# Designing a nanobody against an XRE family transcriptional regulator

The target is an XRE family transcriptional regulator from Actinomycetes, possibly a single domain of it: MPTRLPADDPDRAQQWQRRRALVGSRIRALRLERGLSQESLALESGVARNQLIQMEHGRRGVLIERVYDIAEALGVSVNEIVVDDPAATAQR

The starting nanobody, numbered sequentially along its chain, is: QVQLQESGGGLVQAGGSLRLSCTTSGFTPNRRPSSWFRQAPGEEREFVGEISWRGAWTRYADSVKGRFTISRDNAKNTFYLQMNSLKTEDTAVYYCARRSEPTRSTSEEAYSPWGQGTQVTVSS

The two are predicted to dock like this:
């Protein structure tokens, strides 16, 4: 079997889902801190509203550049969205 | 290259209002917040507030919340600081700046370029 079996590996697939869920929840939390609706953040970032909804729900198929666009619109480092250690991203 | 120019400073009585403008010129694809700082004599520059690129959110220093409002008019490449209920401690040179990186930091290093500043003097 090829080494790309992560999609067919239940443990890896669950790890990926947990990471997507974490990223989505951080985007949502940052958006709510700023009092933004999903529509307002979509307009601010240029990311389609449906795609933002999918990102917040941890759905597959989100492009990495959309995460950068969201971070820029929120006025934060992308690290606050993607890294596992919040202390490393909270230096302000 | 991007240039920023403040205008609208002057002398105002305590309790009064004043509106500052910052006009942006130069070509850049710019999705960064636009910010106001101030500096009283003998002190470091202090963050006042900022507005996101399309204006979806603003944030303010605690010392000015409820009294100052930032807005923008992207058709004019201009953003504004409306200052109400002015106090003598609001006397300072006011600077506009753009955030140079997408972070939360309000230190001076997170901002470039800067305007030249406009004096606001609040008399009792």
């Amino acid at each position: 079997m090829p080494t790309r079996l992560p999609a067919d590996d239940p443990d890896r697939a669950q790890q990926w889902q947990r990471r997507r869920a974490l990223v989505g929840s951080r985007i949502r939390a940052l958006r709510l801190e700023r009092g933004l609706s999903q529509e307002s953040l979509a307009l601010e970032s240029g990311v389609a509203r449906n795609q933002l909804i999918q990102m917040e729900h941890g759905r597959r198929g989100v492009l990495i550049e959309r995460v950068y666009d969201i971070a820029e619109a929120l006025g934060v480092s992308v690290n606050e969205i993607v890294v596992d250690d919040p202390a490393a991203t909270a230096q302000r | 290259q991007v240039q920023l120019q403040e205008s609208g400073g002057g002398l105002v009585q305590a309790g009064g209002s004043l509106r500052l403008s910052c006009t942006t010129s130069g070509f850049t694809p710019n999705r960064r917040p636009s910010s106001w700082f101030r500096q009283a004599p003998g002190e470091e520059r202090e963050f006042v507030g900022e507005i996101s690129w399309r204006g979806a959110w603003t944030r303010y220093a605690d010392s000015v919340k409820g009294r100052f409002t930032i807005s923008r008019d992207n058709a004019k490449n201009t953003f504004y600081l409306q200052m109400n209920s002015l106090k003598t401690e609001d006397t300072a040179v006011y600077y506009c700046a753009r955030r140079s990186e997408p972070t939360r930091s309000t230190s001076e290093e997170a901002y470039s370029p800067w305007g030249q500043g406009t004096q606001v003097t609040v008399s009792s």

All structures and binding outcomes here are computed predictions, and none has been measured in an experiment.

## R54G/A56L

Problem: What happens to binding in the R54G/A56L mutant?

Solution: It likely goes down, so the starting design stays as the reference. In the binder's CDR2 loop, R54 rests against target E44 and hydrogen-bonds to the backbone of target L43. Glycine keeps only a backbone hydrogen bond to E44. Binder L56 reaches target L36 but loses the backbone bond that A56 makes to E44.

The pose also shifts, and although new contacts form, binder W57 parts from target R34 and L36. A more flexible loop could be responsible, but the two swaps cannot be separated.

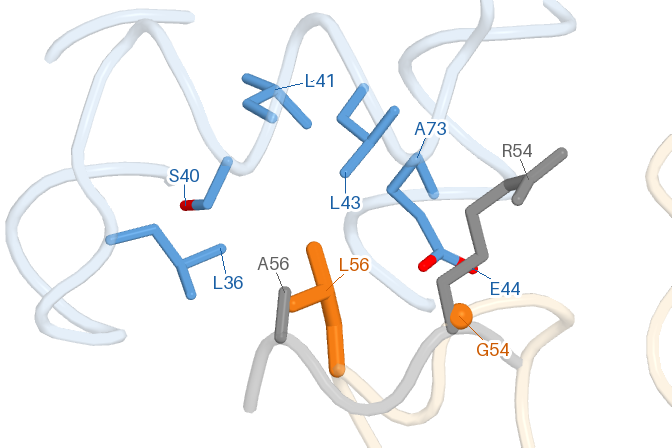
R54G/A56L near target L36, L43 and E44, with old side chains in gray, new ones in orange and target residues in blue. These views use one predicted model apiece and draw its polar contacts as dashes; the description keeps to bonds found in a majority of the models.

## S52V/S105G

Problem: Would S52V/S105G disrupt binding to the target?

Solution: Yes, predicted binding is severely disrupted, and no reliable pose emerges. In the reference, binder S52 hydrogen-bonds to target E44, while binder S105 only grazes target R92. Valine has no hydroxyl to offer the glutamate, a plausible cause, though glycine may also loosen the CDR3 loop.

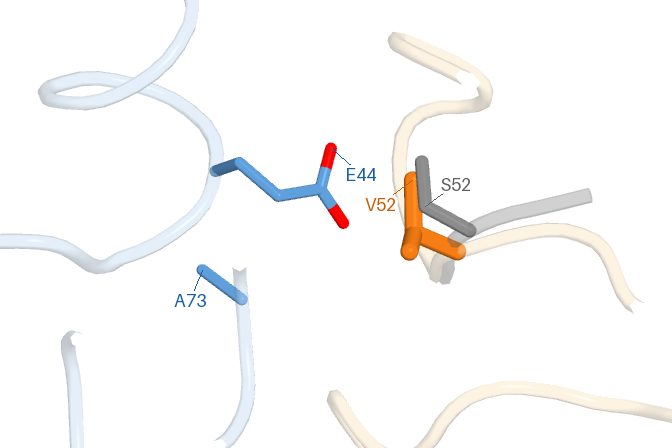
S52V with target E44 and A73.

## R104Y/S105Q

Problem: State whether R104Y/S105Q is favourable or unfavourable for binding.

Solution: Strongly unfavourable, according to the prediction, which cannot place this mutant with confidence. Binder R104 forms salt bridges with target E33 and E80 and lies against V76. Tyrosine is large but uncharged, so it cannot replace those bridges. That loss probably matters, although the accompanying S105Q may contribute.

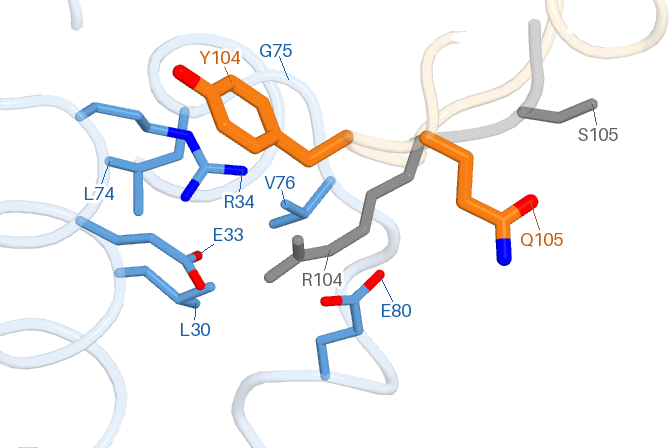
R104Y/S105Q with target E33, R34, V76 and E80.

## S52F/W57P

Problem: Describe the binding consequence of S52F/W57P.

Solution: Decline. The predicted drop is large, and the binding pose becomes uncertain. Binder W57 nestles against target R34, L36, L74 and G75 and hydrogen-bonds to the backbone of A73. Proline has neither the broad ring nor a hydrogen bond donor. Phenylalanine at binder position 52 also puts bulk where a small hydroxyl meets target E44, so either swap could be damaging.

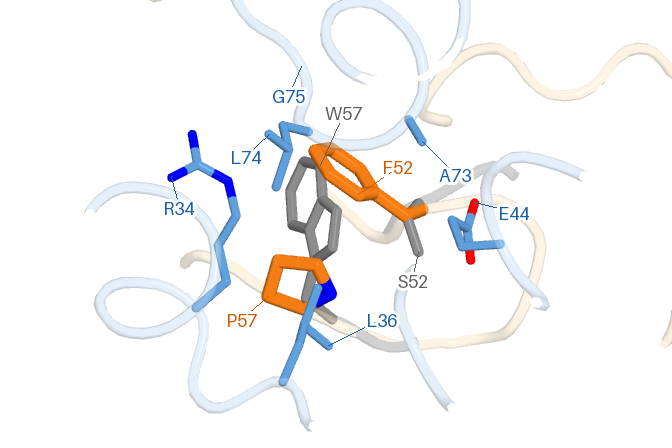
S52F/W57P laid onto the reference pose, with target R34, L36, E44 and L74.

## R31H/R104M

Problem: What happens to binding in the R31H/R104M mutant?

Solution: It likely falls sharply, with no dependable model of the complex. Binder R31, in CDR1, hydrogen-bonds to the backbone of target S45 and touches E72, a reach that histidine may lack. Methionine at binder position 104 keeps a long side chain but has no charge for target E33 and E80. This suggests that length is not enough there, though R31H clouds the comparison.

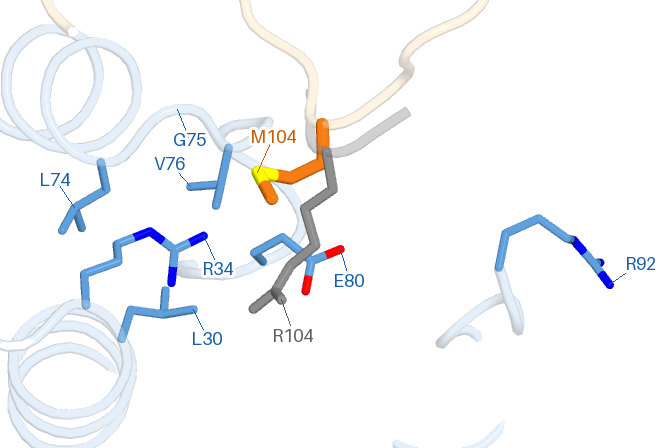
R104M with target R34, V76 and E80.

## P102E/S105T

Problem: Would P102E/S105T disrupt binding to the target?

Solution: Yes, binding is predicted to weaken, although the complex still forms in the model. Binder E102 keeps the backbone-to-backbone hydrogen bond that P102 makes with target S77. Binder T105 loses the faint touch on target R92, and binder R31 loses its bond to target S45. Proline's rigidity may help shape CDR3, or an added negative charge may suit this acidic surface poorly.

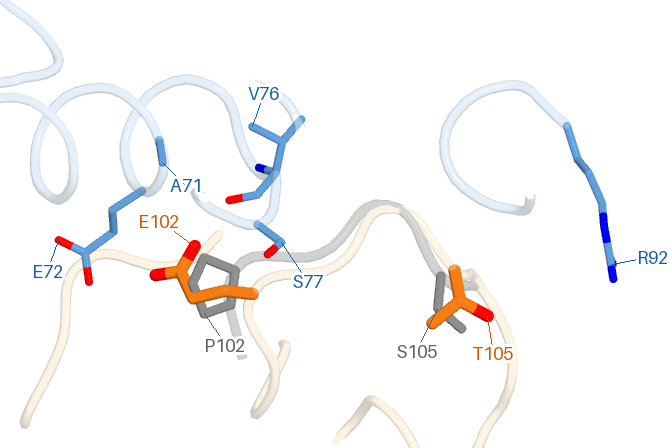
P102E/S105T with target E72, S77 and R92.

## T103F/S105Q

Problem: State whether T103F/S105Q is favourable or unfavourable for binding.

Solution: Very unfavourable in the prediction, which settles on no trustworthy pose. Binder T103 only brushes target G75, V76, S77 and R92, and binder S105 is similarly peripheral, so lost contacts hardly explain the result. Both flank binder R104, and larger neighbours might disturb its placement.

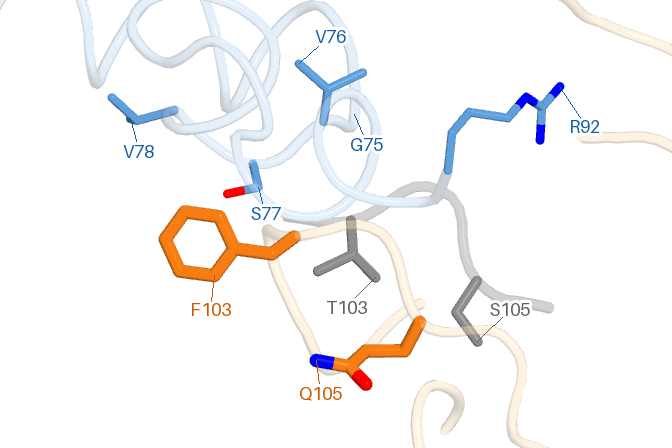
T103F/S105Q with target G75, V76, S77 and R92.

## S105R/T106P

Problem: Describe the binding consequence of S105R/T106P.

Solution: Decline. Computed binding is far poorer, and the nanobody has no well-defined position on the target. The reference contacts offer little explanation, since binder T106 makes no lasting one. Arginine at 105 might repel nearby target R92, or proline might force CDR3 into a different shape.

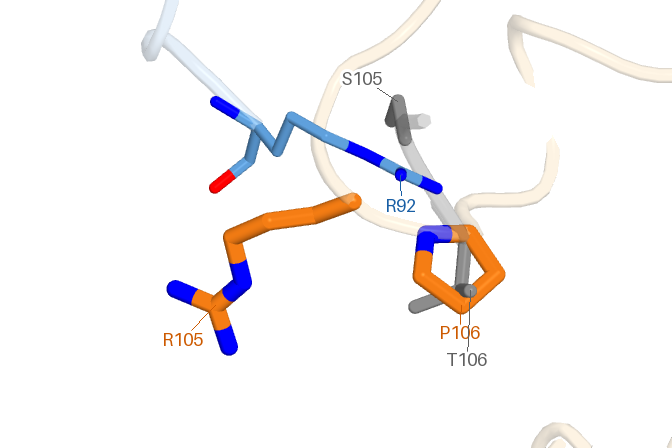
S105R/T106P laid onto the reference pose, with target R92.

## W57L/R59D

Problem: What happens to binding in the W57L/R59D mutant?

Solution: It likely drops a long way, and no convincing pose is found. Leucine keeps binder position 57 hydrophobic, but it offers less surface to target L36 and L74, and its side chain cannot hydrogen-bond to A73. Binder R59 has no stable target contact in the reference. Losing tryptophan is thus the likelier cause, though the charge reversal could add to it.

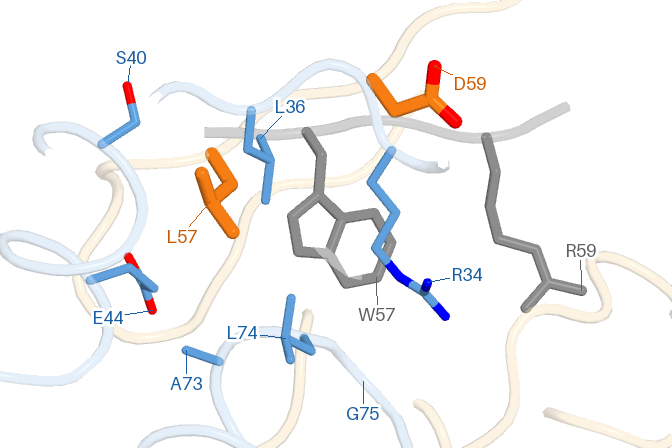
W57L/R59D with target R34, L36, A73 and L74.

## W57H/S105D

Problem: Would W57H/S105D disrupt binding to the target?

Solution: Yes, binding is expected to suffer badly, and the pose is left unresolved. Histidine is aromatic and can donate a hydrogen bond, but it is smaller and more polar than tryptophan, probably a poor match for target L36 and L74. S105D adds a charge at the edge of the interface, and its share is unknown.

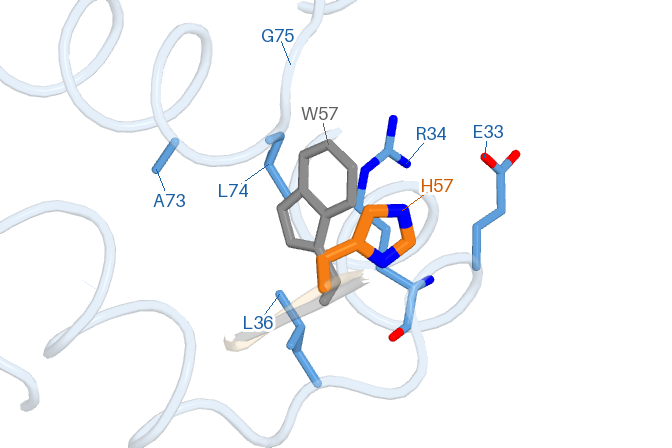
W57H laid onto the reference pose, with target R34, L36, A73 and L74.

## R54K/A56F

Problem: State whether R54K/A56F is favourable or unfavourable for binding.

Solution: Favourable, as predicted by the model, and this mutant becomes the reference. Where binder A56 touches only target E44, F56 spreads across S40, L43 and E44 on a target helix and keeps the backbone hydrogen bond to E44. Binder K54 still leans on E44 and bonds to it through the backbone.

The hydrogen bonds from binder position 54 to target L43 and from binder R31 to target S45 are lost. Broader coverage of the helix plausibly outweighs them, though neither swap is tested alone.

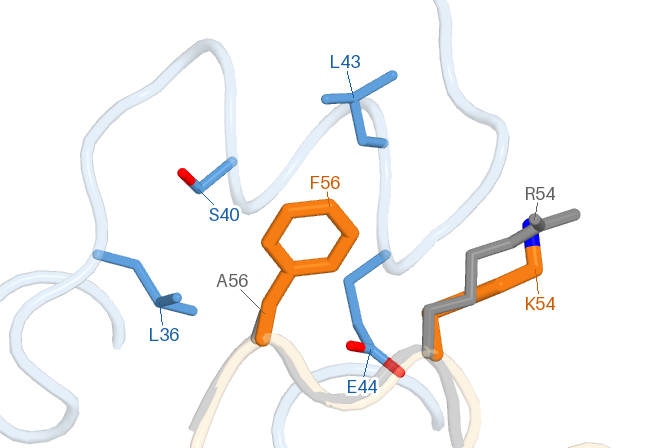
R54K/A56F with target S40, L43 and E44.

## R32L/W53S

Problem: Describe the binding consequence of R32L/W53S.

Solution: Improvement. Predicted binding rises, and both swaps join R54K/A56F in the reference. Binder R32, salt-bridged to target E72 in the starting design, hardly reaches it after R54K/A56F, whereas L32 sits against it. Binder S53 makes the same backbone hydrogen bond to target E44 as W53, so this tryptophan's ring appears dispensable. The gain could come from either swap.

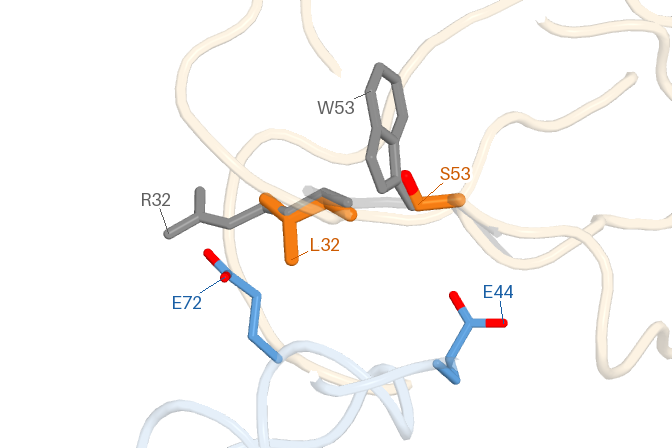
R32L/W53S with target E44 and E72.

## F56L/R104S

Problem: What happens to binding in the F56L/R104S mutant?

Solution: It likely goes down, and the reference is unchanged. Binder L56 contacts the same target residues as F56. Binder S104, however, manages only a hydrogen bond to target E80, giving up the salt bridges to E33 and E80 and a backbone bond with G75. Packing also fades between binder R31 and target E72, and between binder S52 and target E44. The contacts point toward the lost arginine, without excluding a cost from F56L.

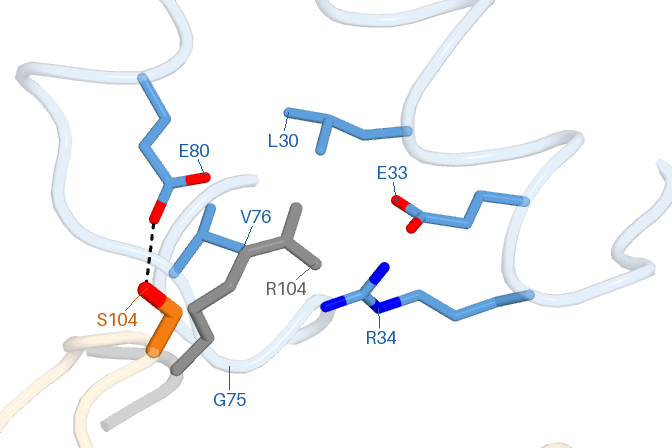
R104S with target E33, G75 and E80.

## E108V/A110S

Problem: Would E108V/A110S disrupt binding to the target?

Solution: No, predicted binding looks undisturbed. Neither of these binder CDR3 positions holds a persistent target contact before or after the swaps, which fits a neutral result. The swaps are not carried forward.

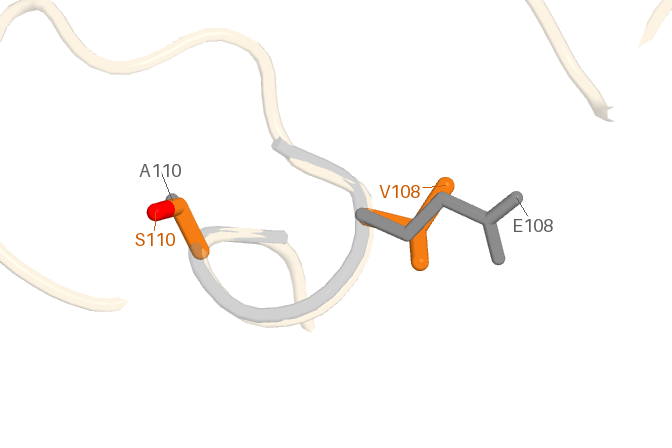
E108V/A110S, with no target residue close enough to be drawn.

## P29S/R99K

Problem: State whether P29S/R99K is favourable or unfavourable for binding.

Solution: Favourable in the prediction, so the reference takes on both swaps. Binder positions 29 in CDR1 and 99 in CDR3 make no sustained target contact in either design, so contacts do not explain the gain. An indirect effect on loop shape is possible.

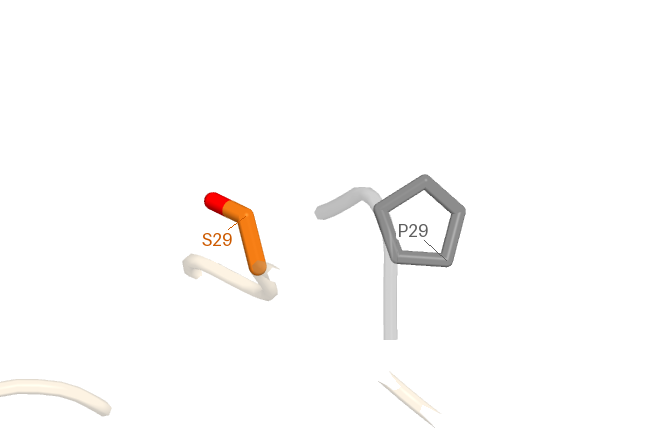
P29S, with the earlier binder laid onto the mutant's pose and no target residue close enough to be drawn.

## S52V/W57V

Problem: Describe the binding consequence of S52V/W57V.

Solution: Decline. Modelled binding falls steeply, no credible pose remains, and the reference stands. Valine at binder position 52 cannot make serine's hydrogen bond to target E44. At 57 it is probably too small to span target R34, L36, L74 and G75. Both readings agree with the earlier mutants at these positions.

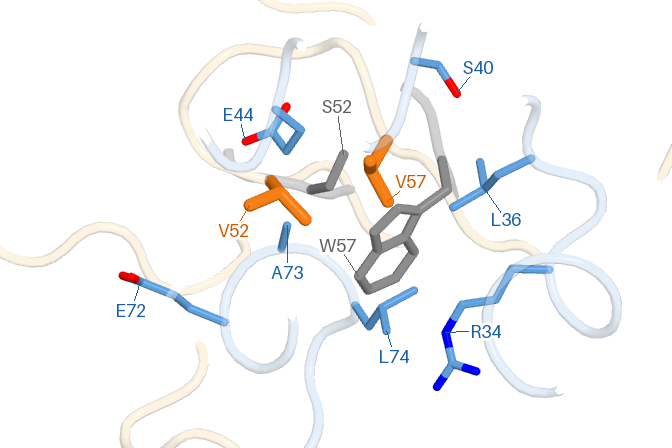
S52V/W57V with target R34, L36, E44, A73 and L74.

## The resulting design and what the target wants

The best design carries P29S/R32L/W53S/R54K/A56F/R99K. Its interface is confidently modelled, and it is predicted to bind far better than the starting nanobody.

Its sequence is: QVQLQESGGGLVQAGGSLRLSCTTSGFTSNRLPSSWFRQAPGEEREFVGEISSKGFWTRYADSVKGRFTISRDNAKNTFYLQMNSLKTEDTAVYYCARKSEPTRSTSEEAYSPWGQGTQVTVSS

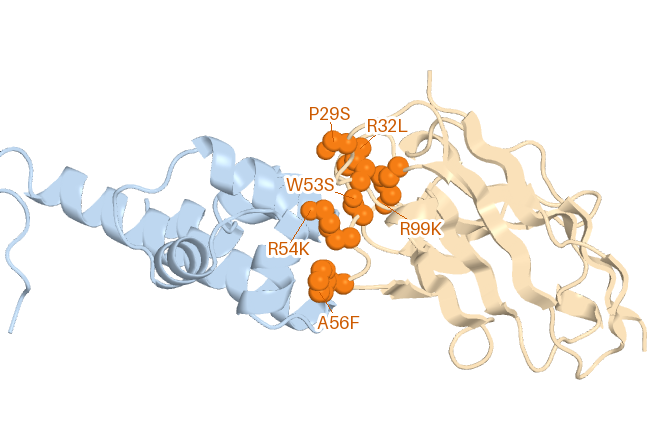
The whole final complex, with the target in pale blue, the binder in pale orange and side chains that differ from the start as orange spheres.

The predictions favour a CDR2 loop that surrounds target E44 with hydrogen bonds, from a small hydroxyl side chain at binder position 52 and from the backbone of 53 to 56. Position 53 can be small, and lysine at 54 paired with phenylalanine at 56 suits the target helix. Tryptophan is preferred at 57, where it both covers the patch around target L36 and L74 and bonds to the backbone of A73.

In CDR3, the predictions favour arginine at 104 to bridge target E33 and E80, with binder P102 bonding through its backbone to target S77. In CDR1, binder R31 and L32 lie against target E72, and R31 again reaches the backbone of target S45 in the final model.

Because swaps always come in pairs, advice on any single position is an inference. With that caution, the predictions argue against hydrophobic replacements for binder S52, smaller residues at 57, uncharged residues at 104 and the R54G/A56L pair. They also favour leaving binder residues 102 to 106 intact, since every mutant altering that stretch fares worse, even where the original side chains scarcely meet the target.